Antibody design against a Myxococcales acyl-CoA dehydrogenase

The target is acyl-CoA dehydrogenase from a Myxococcales bacterium, possibly a single domain of it: MSSEHDISPLARRCERLADDLLIIASESPALDAPPQVVALYGKLREAVAERTGEAPLFAVPRFGAGGGGTYGELALFAGQLAEVSATHAPG

The starting antibody Fv, numbered sequentially along each chain, is: VH: QVQLVQSGAEVKKPGASVKLSCKASGFTFEIRSISWVRQAPGQGLEWMGEIRPSNGKTNYAQKFQGRVTITADTSTSTAYMELSSLRSEDTAVYYCAREPIIEEYEQPENYRAYFDSWGQGTLVTVSS VL: DIQMTQSPSSLSASVGDKVTITCHASQGIDNDLAWYQQKPGKAPKPLIYAADNLQSGVPSRFSGGGSGADYTLTISSLQPEDFATYYCQQTYSSPYTFGQGTKVEIK

Predicted complex (target, then binder):
Amino acid sequence: MSSEHDISPLARRCERLADDLLIIASESPALDAPPQVVALYGKLREAVAERTGEAPLFAVPRFGAGGGGTYGELALFAGQLAEVSATHAPG
Amino acid sequence: QVQLVQSGAEVKKPGASVKLSCKASGFTFEIRSISWVRQAPGQGLEWMGEIRPSNGKTNYAQKFQGRVTITADTSTSTAYMELSSLRSEDTAVYYCAREPIIEEYEQPENYRAYFDSWGQGTLVTVSS
Amino acid sequence: DIQMTQSPSSLSASVGDKVTITCHASQGIDNDLAWYQQKPGKAPKPLIYAADNLQSGVPSRFSGGGSGADYTLTISSLQPEDFATYYCQQTYSSPYTFGQGTKVEIK
């Protein structure tokens, strides 16, 4: 099994991140996530984009260097990222 | 204090099923993947599958697909593993184990799965 | 499935020795590699995660290294409590396979 181009391991990491963020967001949804959590989201998003292209990710935003997301936002978007990852197979 | 307390030892005949429990305490159960890992006598560790209790999503090693069912009850913070069509080579100690969450990593770039807590193990003996 | 091969399968060593155990994955695993210690009759205990990060409470004589497909666990000065079986595990791709184990025994 070639894992370098296999998106399943990446989909699992996205799902773990989404679920972890949901617990934090349940208590503090409007709190800004720390920069390193935002960066992890961004790293995973770009890894998914490398495998799926940008079209499936049109509703899954990038956050800029000076812009972060709240825990609520990151939980939502990590969940969407996980779903795109799970259904990735290009046509 | 994080604890995973497993059900007691089982003796089964070939062809039967066994359902083991793993009760969690001291942490938020529903958002942590719980895995089941077995170890035959004198042998190494073998990952069987996992569940994420918050959404019920499971993932099984292909070797056990069709024979293993992993479930979770979030109201009692308990994971279960059922193995059917038992054979003598299923004799093993069965462990449940959990993964940490992102808040527990000092550096999020090191956010990689591993099993930070394990149950005490449950011996299942399959003999005729 | 990703196959994890540990070397050696067993070794004999004296207190104070430096011990190195290797773990080879059948493909690159991007540091999704953990090390566990297991004593007879007990559950495995985590030592190292993400290839080189010590679990809280693990003595500093334990260290992890490697990248890609090849990883090591090093015990810099073996202590009496370190005689155990050691397992590596990849968590890169399901099923999350373990190495066959390395038994460290008293010489």

Every structure and outcome here reflects how a prediction model sees the interface, and none comes from a laboratory measurement.

1. Q: Heavy-chain K57, in CDR-H2, forms a salt bridge with target E15. Is K57N predicted to let the binder engage the target more strongly? A: No, about as strongly. The model cannot place N57 with confidence. Asparagine has no charge to sustain the bridge, so that pairing seems dispensable at this stage. The starting sequence remains the working design.

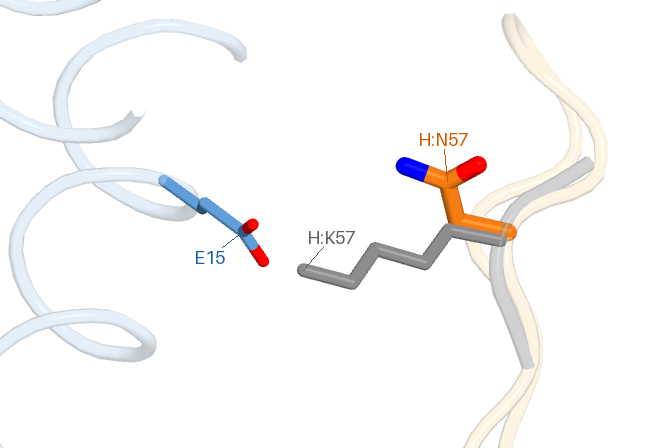
Heavy-chain K57N beside target E15, laid onto the earlier pose, with the old side chain gray, the new one orange and target residues blue. Only one of the repeated predictions is pictured each time, with dashes for its possible hydrogen bonds; some don't hold up in repeat predictions, and the text doesn't count them.

2. Q: Heavy-chain E99, in CDR-H3, forms a salt bridge with target R16, while light-chain D30, in CDR-L1, grazes target R13. Compared with the working design, does the version with heavy-chain E99G and light-chain D30W have improved predicted binding? A: No, predicted binding declines. Neither new residue has a reliable placement. Removing acids near target arginines, loosening the loop with glycine or adding a bulky tryptophan could each contribute. Both mutations are dropped.

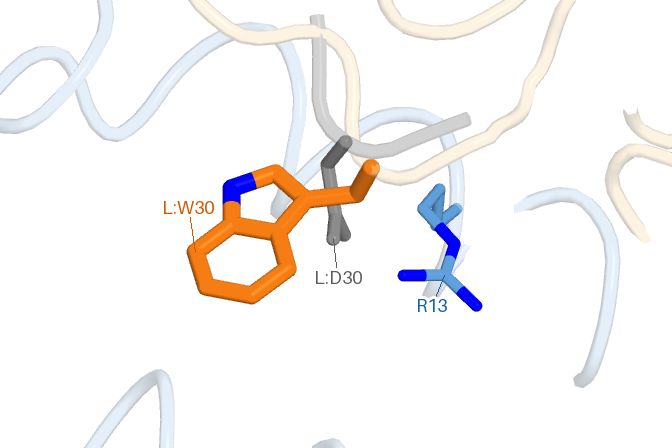
Light-chain D30W near target R13, laid onto the earlier pose.

3. Q: Heavy-chain K57 pairs with target E15, and heavy-chain E103, in CDR-H3, rests against target I24. True or false: K57R with E103G would boost predicted affinity. A: False; predicted affinity stays level. R57 keeps the salt bridge and also packs against E15, while G103 makes no lasting contact. A gain at one site may offset a loss at the other, or both may matter little. The working design is unchanged.

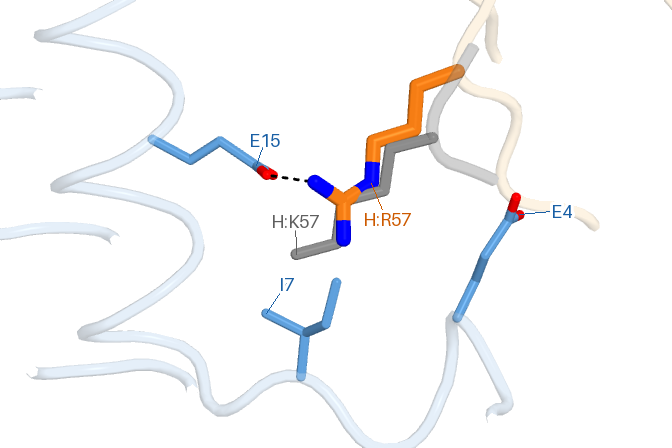
Heavy-chain K57R with target E4, I7 and E15.

4. Q: Heavy-chain I101, in CDR-H3, only brushes target D20. Does I101N make this binder stickier in the prediction? A: No, it is predicted to be about equally sticky. N101 finds no steady partner, and heavy-chain E103 loses its contact with target I24. The isoleucine apparently contributes little in this pose, and the mutation is not kept.

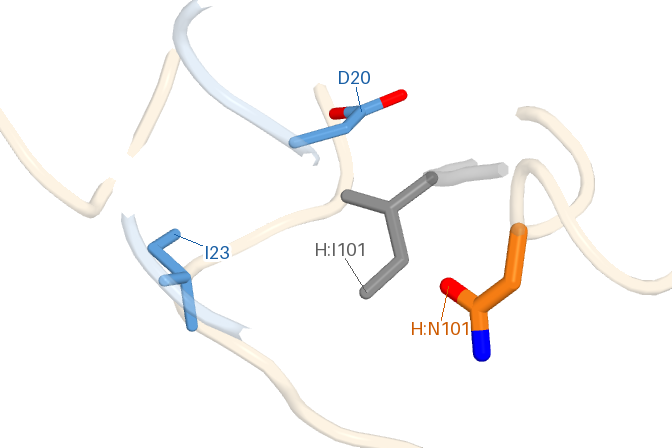
Heavy-chain I101N with target D20 and I23.

5. Q: This step changes heavy-chain E99, the partner of target R16, together with heavy-chain I101, at the edge of target D20. Is the E99Q and I101S variant expected to retain less affinity than the working design? A: No, it is expected to retain about the same. Q99 and S101 only skim R16 and D20 respectively, and heavy-chain E103 again leaves target I24. The E99 salt bridge thus seems nonessential here, so its loss alone probably does not explain step 2. Neither mutation is adopted.

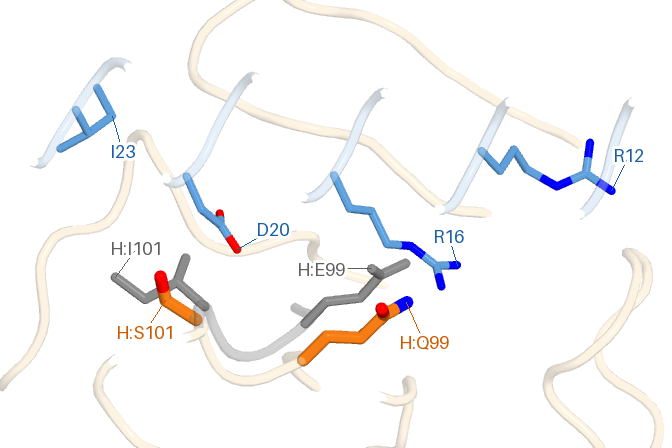
Heavy-chain E99Q and I101S with target R12, R16, D20 and I23.

6. Q: Heavy-chain Y111, in CDR-H3, lies against target R16, L17 and L40, and hydrogen-bonds to D20 and the L17 backbone. Light-chain Y92, in CDR-L3, rests on target P9. Does heavy-chain Y111W with light-chain Y92N do anything to modelled binding? A: Yes, it weakens it. The model is unsure where either replacement sits. Tryptophan may be too large for the space between the target's helices, but asparagine also removes an aromatic surface, so the cause is unresolved. Both tyrosines stay.

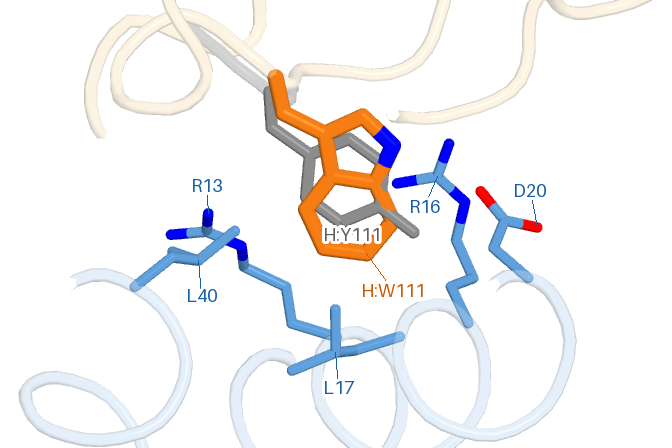
Heavy-chain Y111W with target R13, R16, L17, D20 and L40.

7. Q: Heavy-chain S54, in CDR-H2, has no steady target contact, and heavy-chain I102, in CDR-H3, packs against target D20 and V37. Are S54R and I102L predicted to let the binder engage the target more strongly? A: Yes, more strongly. The pose shifts, with R54 forming a salt bridge to target D19. L102 lies against target D20 and L21 and hydrogen-bonds to D20 through its backbone. Heavy-chain Y105 gains a hydrogen bond to target R16, while heavy-chain R52 gives up its bridge to D20 but escapes the like charge of R16. Better charge pairing and a better leucine fit are both plausible reasons. The pair enters the working design.

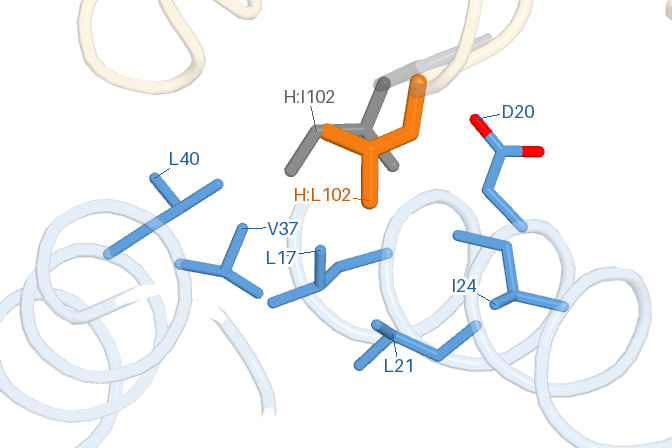
Heavy-chain I102L with target L17, D20, L21, I24, V37 and L40.

8. Q: Heavy-chain R54 now pairs with target D19, while heavy-chain R112, in CDR-H3, sits near the like-charged target K43. Does the version with R54H and R112A improve on the working design's predicted binding? A: No, predicted binding declines. In a shifted pose, H54 rests on target I23 and A112 grazes target R16. The D19 bridge is gone, as is the backbone hydrogen bond from heavy-chain L102 to target D20. These losses may outweigh any relief from repulsion, though the mutations are not tested separately. Both are discarded.

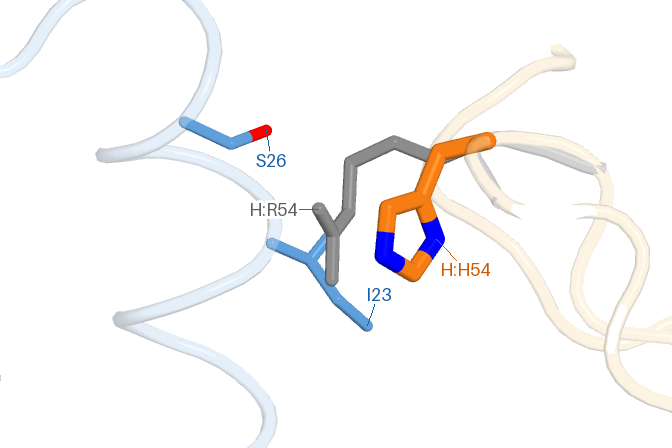
Heavy-chain R54H with target I23 and S26, the old binder laid onto the new pose.

9. Q: Heavy-chain T58, in CDR-H2, makes no lasting contact with the target. True or false: T58D would raise computed affinity. A: False; computed affinity stays level. D58 has no partner either, which probably explains why its charge matters little. Some packing by CDR-H3 against target D20 and V37 fades without evident cost. T58 stays.

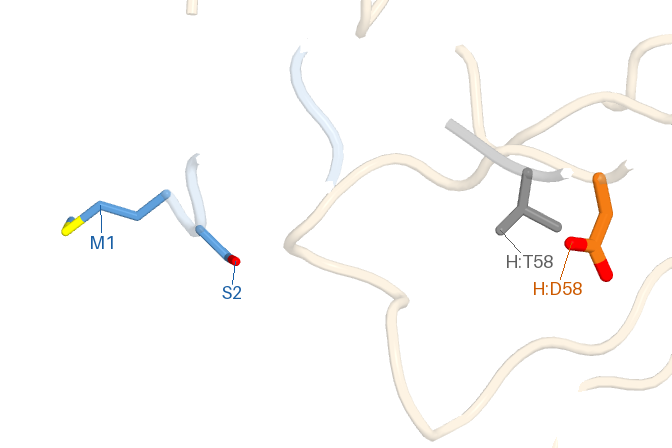
Heavy-chain T58D with target M1 and S2.

10. Q: Heavy-chain E103 holds an acidic side chain against target I24, and heavy-chain R112 remains near target K43. Do E103L and R112L make the modelled binder stickier? A: Yes, it is predicted to be stickier. L103 packs against I24, and L112 lightly touches target R16. Heavy-chain S33 gains a hydrogen bond to target R12, although the light chain loses its contacts with target P9 and a salt bridge to R13. Leucine should suit the nonpolar I24 better than glutamate does, and a neutral residue 112 avoids repulsion, so either could help. Both join the working design.

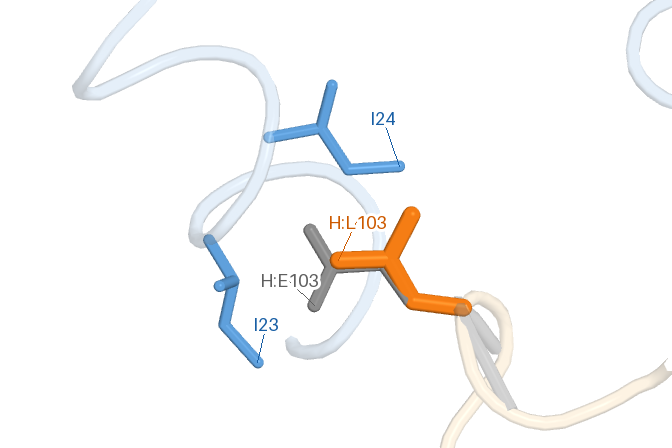
Heavy-chain E103L with target I23 and I24.

11. Q: Heavy-chain R54 bridges to target D19, and heavy-chain Y105, in CDR-H3, hydrogen-bonds to target R16. Is the R54N and Y105Q variant expected to retain less affinity than the working design? A: Yes, it is expected to retain far less. Neither replacement can be positioned with confidence. Asparagine lacks arginine's charge and reach, and glutamine lacks tyrosine's ring. Together with step 8, this suggests that R54 matters, though losing Y105 may be just as costly. Neither mutation is kept.

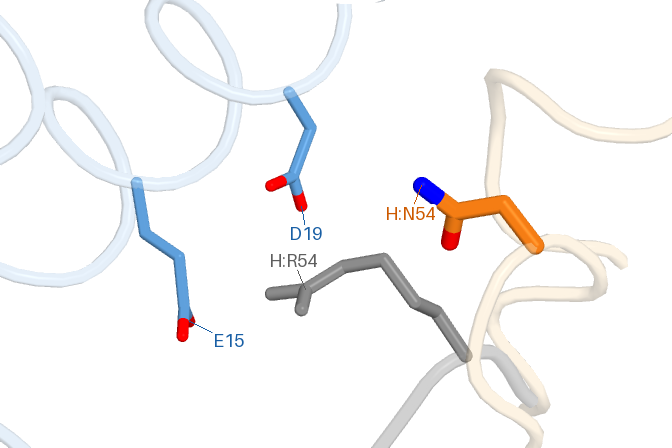
Heavy-chain R54N with target E15 and D19.

12. Q: Heavy-chain Y111 packs against target R16, L17, D20 and L40, hydrogen-bonding to D20 and the R16 backbone. Light-chain Y96, in CDR-L3, hydrogen-bonds to target R12. Does heavy-chain Y111F with light-chain Y96A do anything to predicted binding? A: Not really, it is neutral. F111 still lies against R16, L17 and L40 without the hydrogen bonds, and A96 loses touch with the target. Heavy-chain R54, L102 and L112 gain packing that may compensate. Considering step 6 too, ring fit at position 111 may matter more than the hydroxyl. The working design keeps both tyrosines.

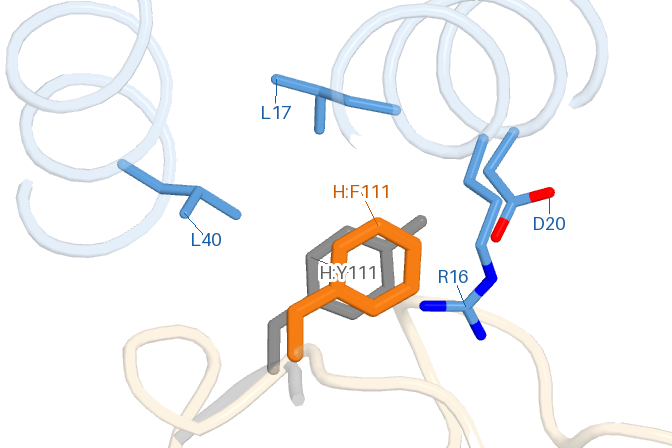
Heavy-chain Y111F with target R16, L17, D20 and L40.

13. Q: Heavy-chain E50, in CDR-H2, forms a salt bridge with target R12, while heavy-chain L112 brushes target R16. Are E50K and L112E predicted to let the binder engage the target more strongly? A: No, less strongly. K50 has no steady partner, and E112 still only grazes R16. As the pose shifts, R12 also loses its links to heavy-chain S33 and E99, and heavy-chain R54 parts from target D19. Reversing a charge beside R12 plausibly unsettles this network, although L112E may share the blame. Both mutations are dropped.

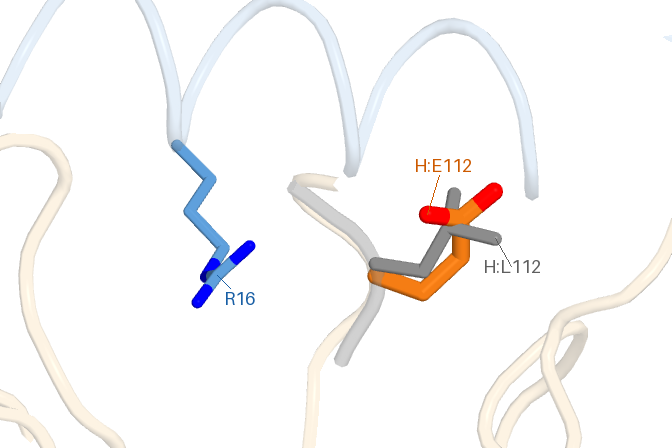
Heavy-chain L112E with target R16.

14. Q: Heavy-chain K57 pairs with target E15 and now also touches I7, in a target loop. Compared with the working design, does K57R alone improve predicted binding? A: Yes, predicted binding improves. R57 keeps both contacts, while heavy-chain R52 gains packing and a salt bridge with E15, and heavy-chain I31 reaches target D19. Arginine's broader charged tip may help organize the residues around E15. The level result in step 3 came with E103G and an earlier pose, either of which could have hidden the benefit. K57R is carried forward.

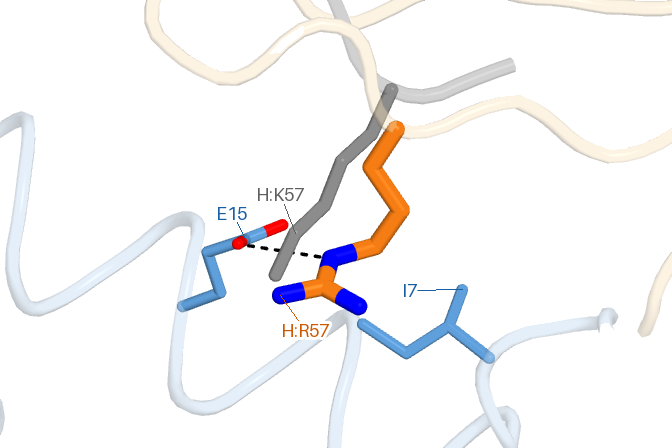
Heavy-chain K57R with target I7 and E15.

15. Q: Neither heavy-chain P53, in CDR-H2, nor heavy-chain E106, in CDR-H3, has a steady target contact. True or false: P53L with E106K would boost predicted affinity. A: True, predicted affinity goes up. The new residues make no lasting contact either. Heavy-chain I101 now packs against target I23 and heavy-chain R52 against the like-charged target R16, while heavy-chain I31 leaves target D19. These contacts do not clearly explain the gain, which may come indirectly from loop shape or overall charge. Both mutations are kept.

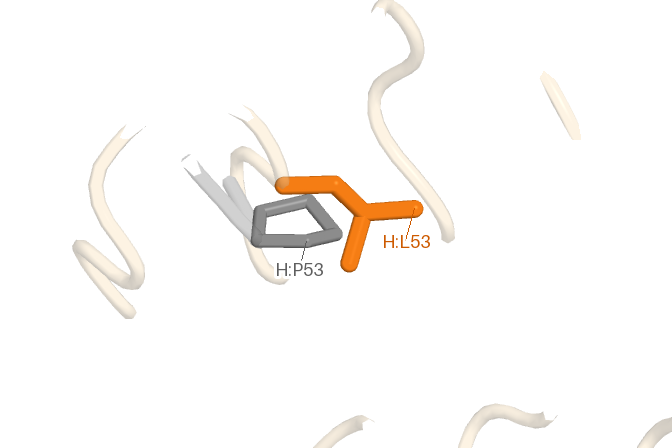
Heavy-chain P53L, with no target residue close enough to be drawn.

The best design overall is the one from step 15. It carries heavy-chain P53L, S54R, K57R, I102L, E103L, E106K and R112L with the original light chain. It is predicted to bind far better than the start, and the model is confident in its interface.

Its sequence is: VH: QVQLVQSGAEVKKPGASVKLSCKASGFTFEIRSISWVRQAPGQGLEWMGEIRLRNGRTNYAQKFQGRVTITADTSTSTAYMELSSLRSEDTAVYYCAREPILLEYKQPENYLAYFDSWGQGTLVTVSS VL: DIQMTQSPSSLSASVGDKVTITCHASQGIDNDLAWYQQKPGKAPKPLIYAADNLQSGVPSRFSGGGSGADYTLTISSLQPEDFATYYCQQTYSSPYTFGQGTKVEIK

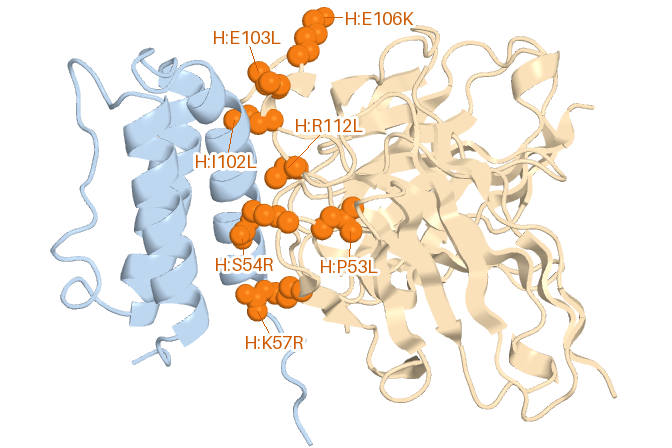
The final complex, with the target pale blue, the binder pale orange and side chains that differ from the start as orange spheres.

So what does this target want from a binder? The predictions favor matching the alternating charges along its main contact helix. Target E15 and D19 take positive partners, here heavy-chain R52, R54 and R57, with K57R the only improvement traced to a single mutation. Target R12 and R16 take acids and hydrogen-bonding groups, here heavy-chain E50, E99, S33 and Y105 and light-chain Y96. Light-chain D32 and D30 pair with target R13 and K43 respectively.

The predictions also favor nonpolar side chains in CDR-H3: leucines at heavy-chain 102 and 103 against target L21 and I24, and a tyrosine or phenylalanine ring at 111 against target L17 and L40. Heavy-chain P108 covers target Q36 and V37, and position 112 does best as leucine among the combinations tried.

The changes to avoid, all disfavored as parts of paired mutations, are a positive charge at heavy-chain 50, replacing heavy-chain R54 or Y105, glycine at heavy-chain 99, tryptophan at heavy-chain 111 or light-chain 30, and asparagine at light-chain 92.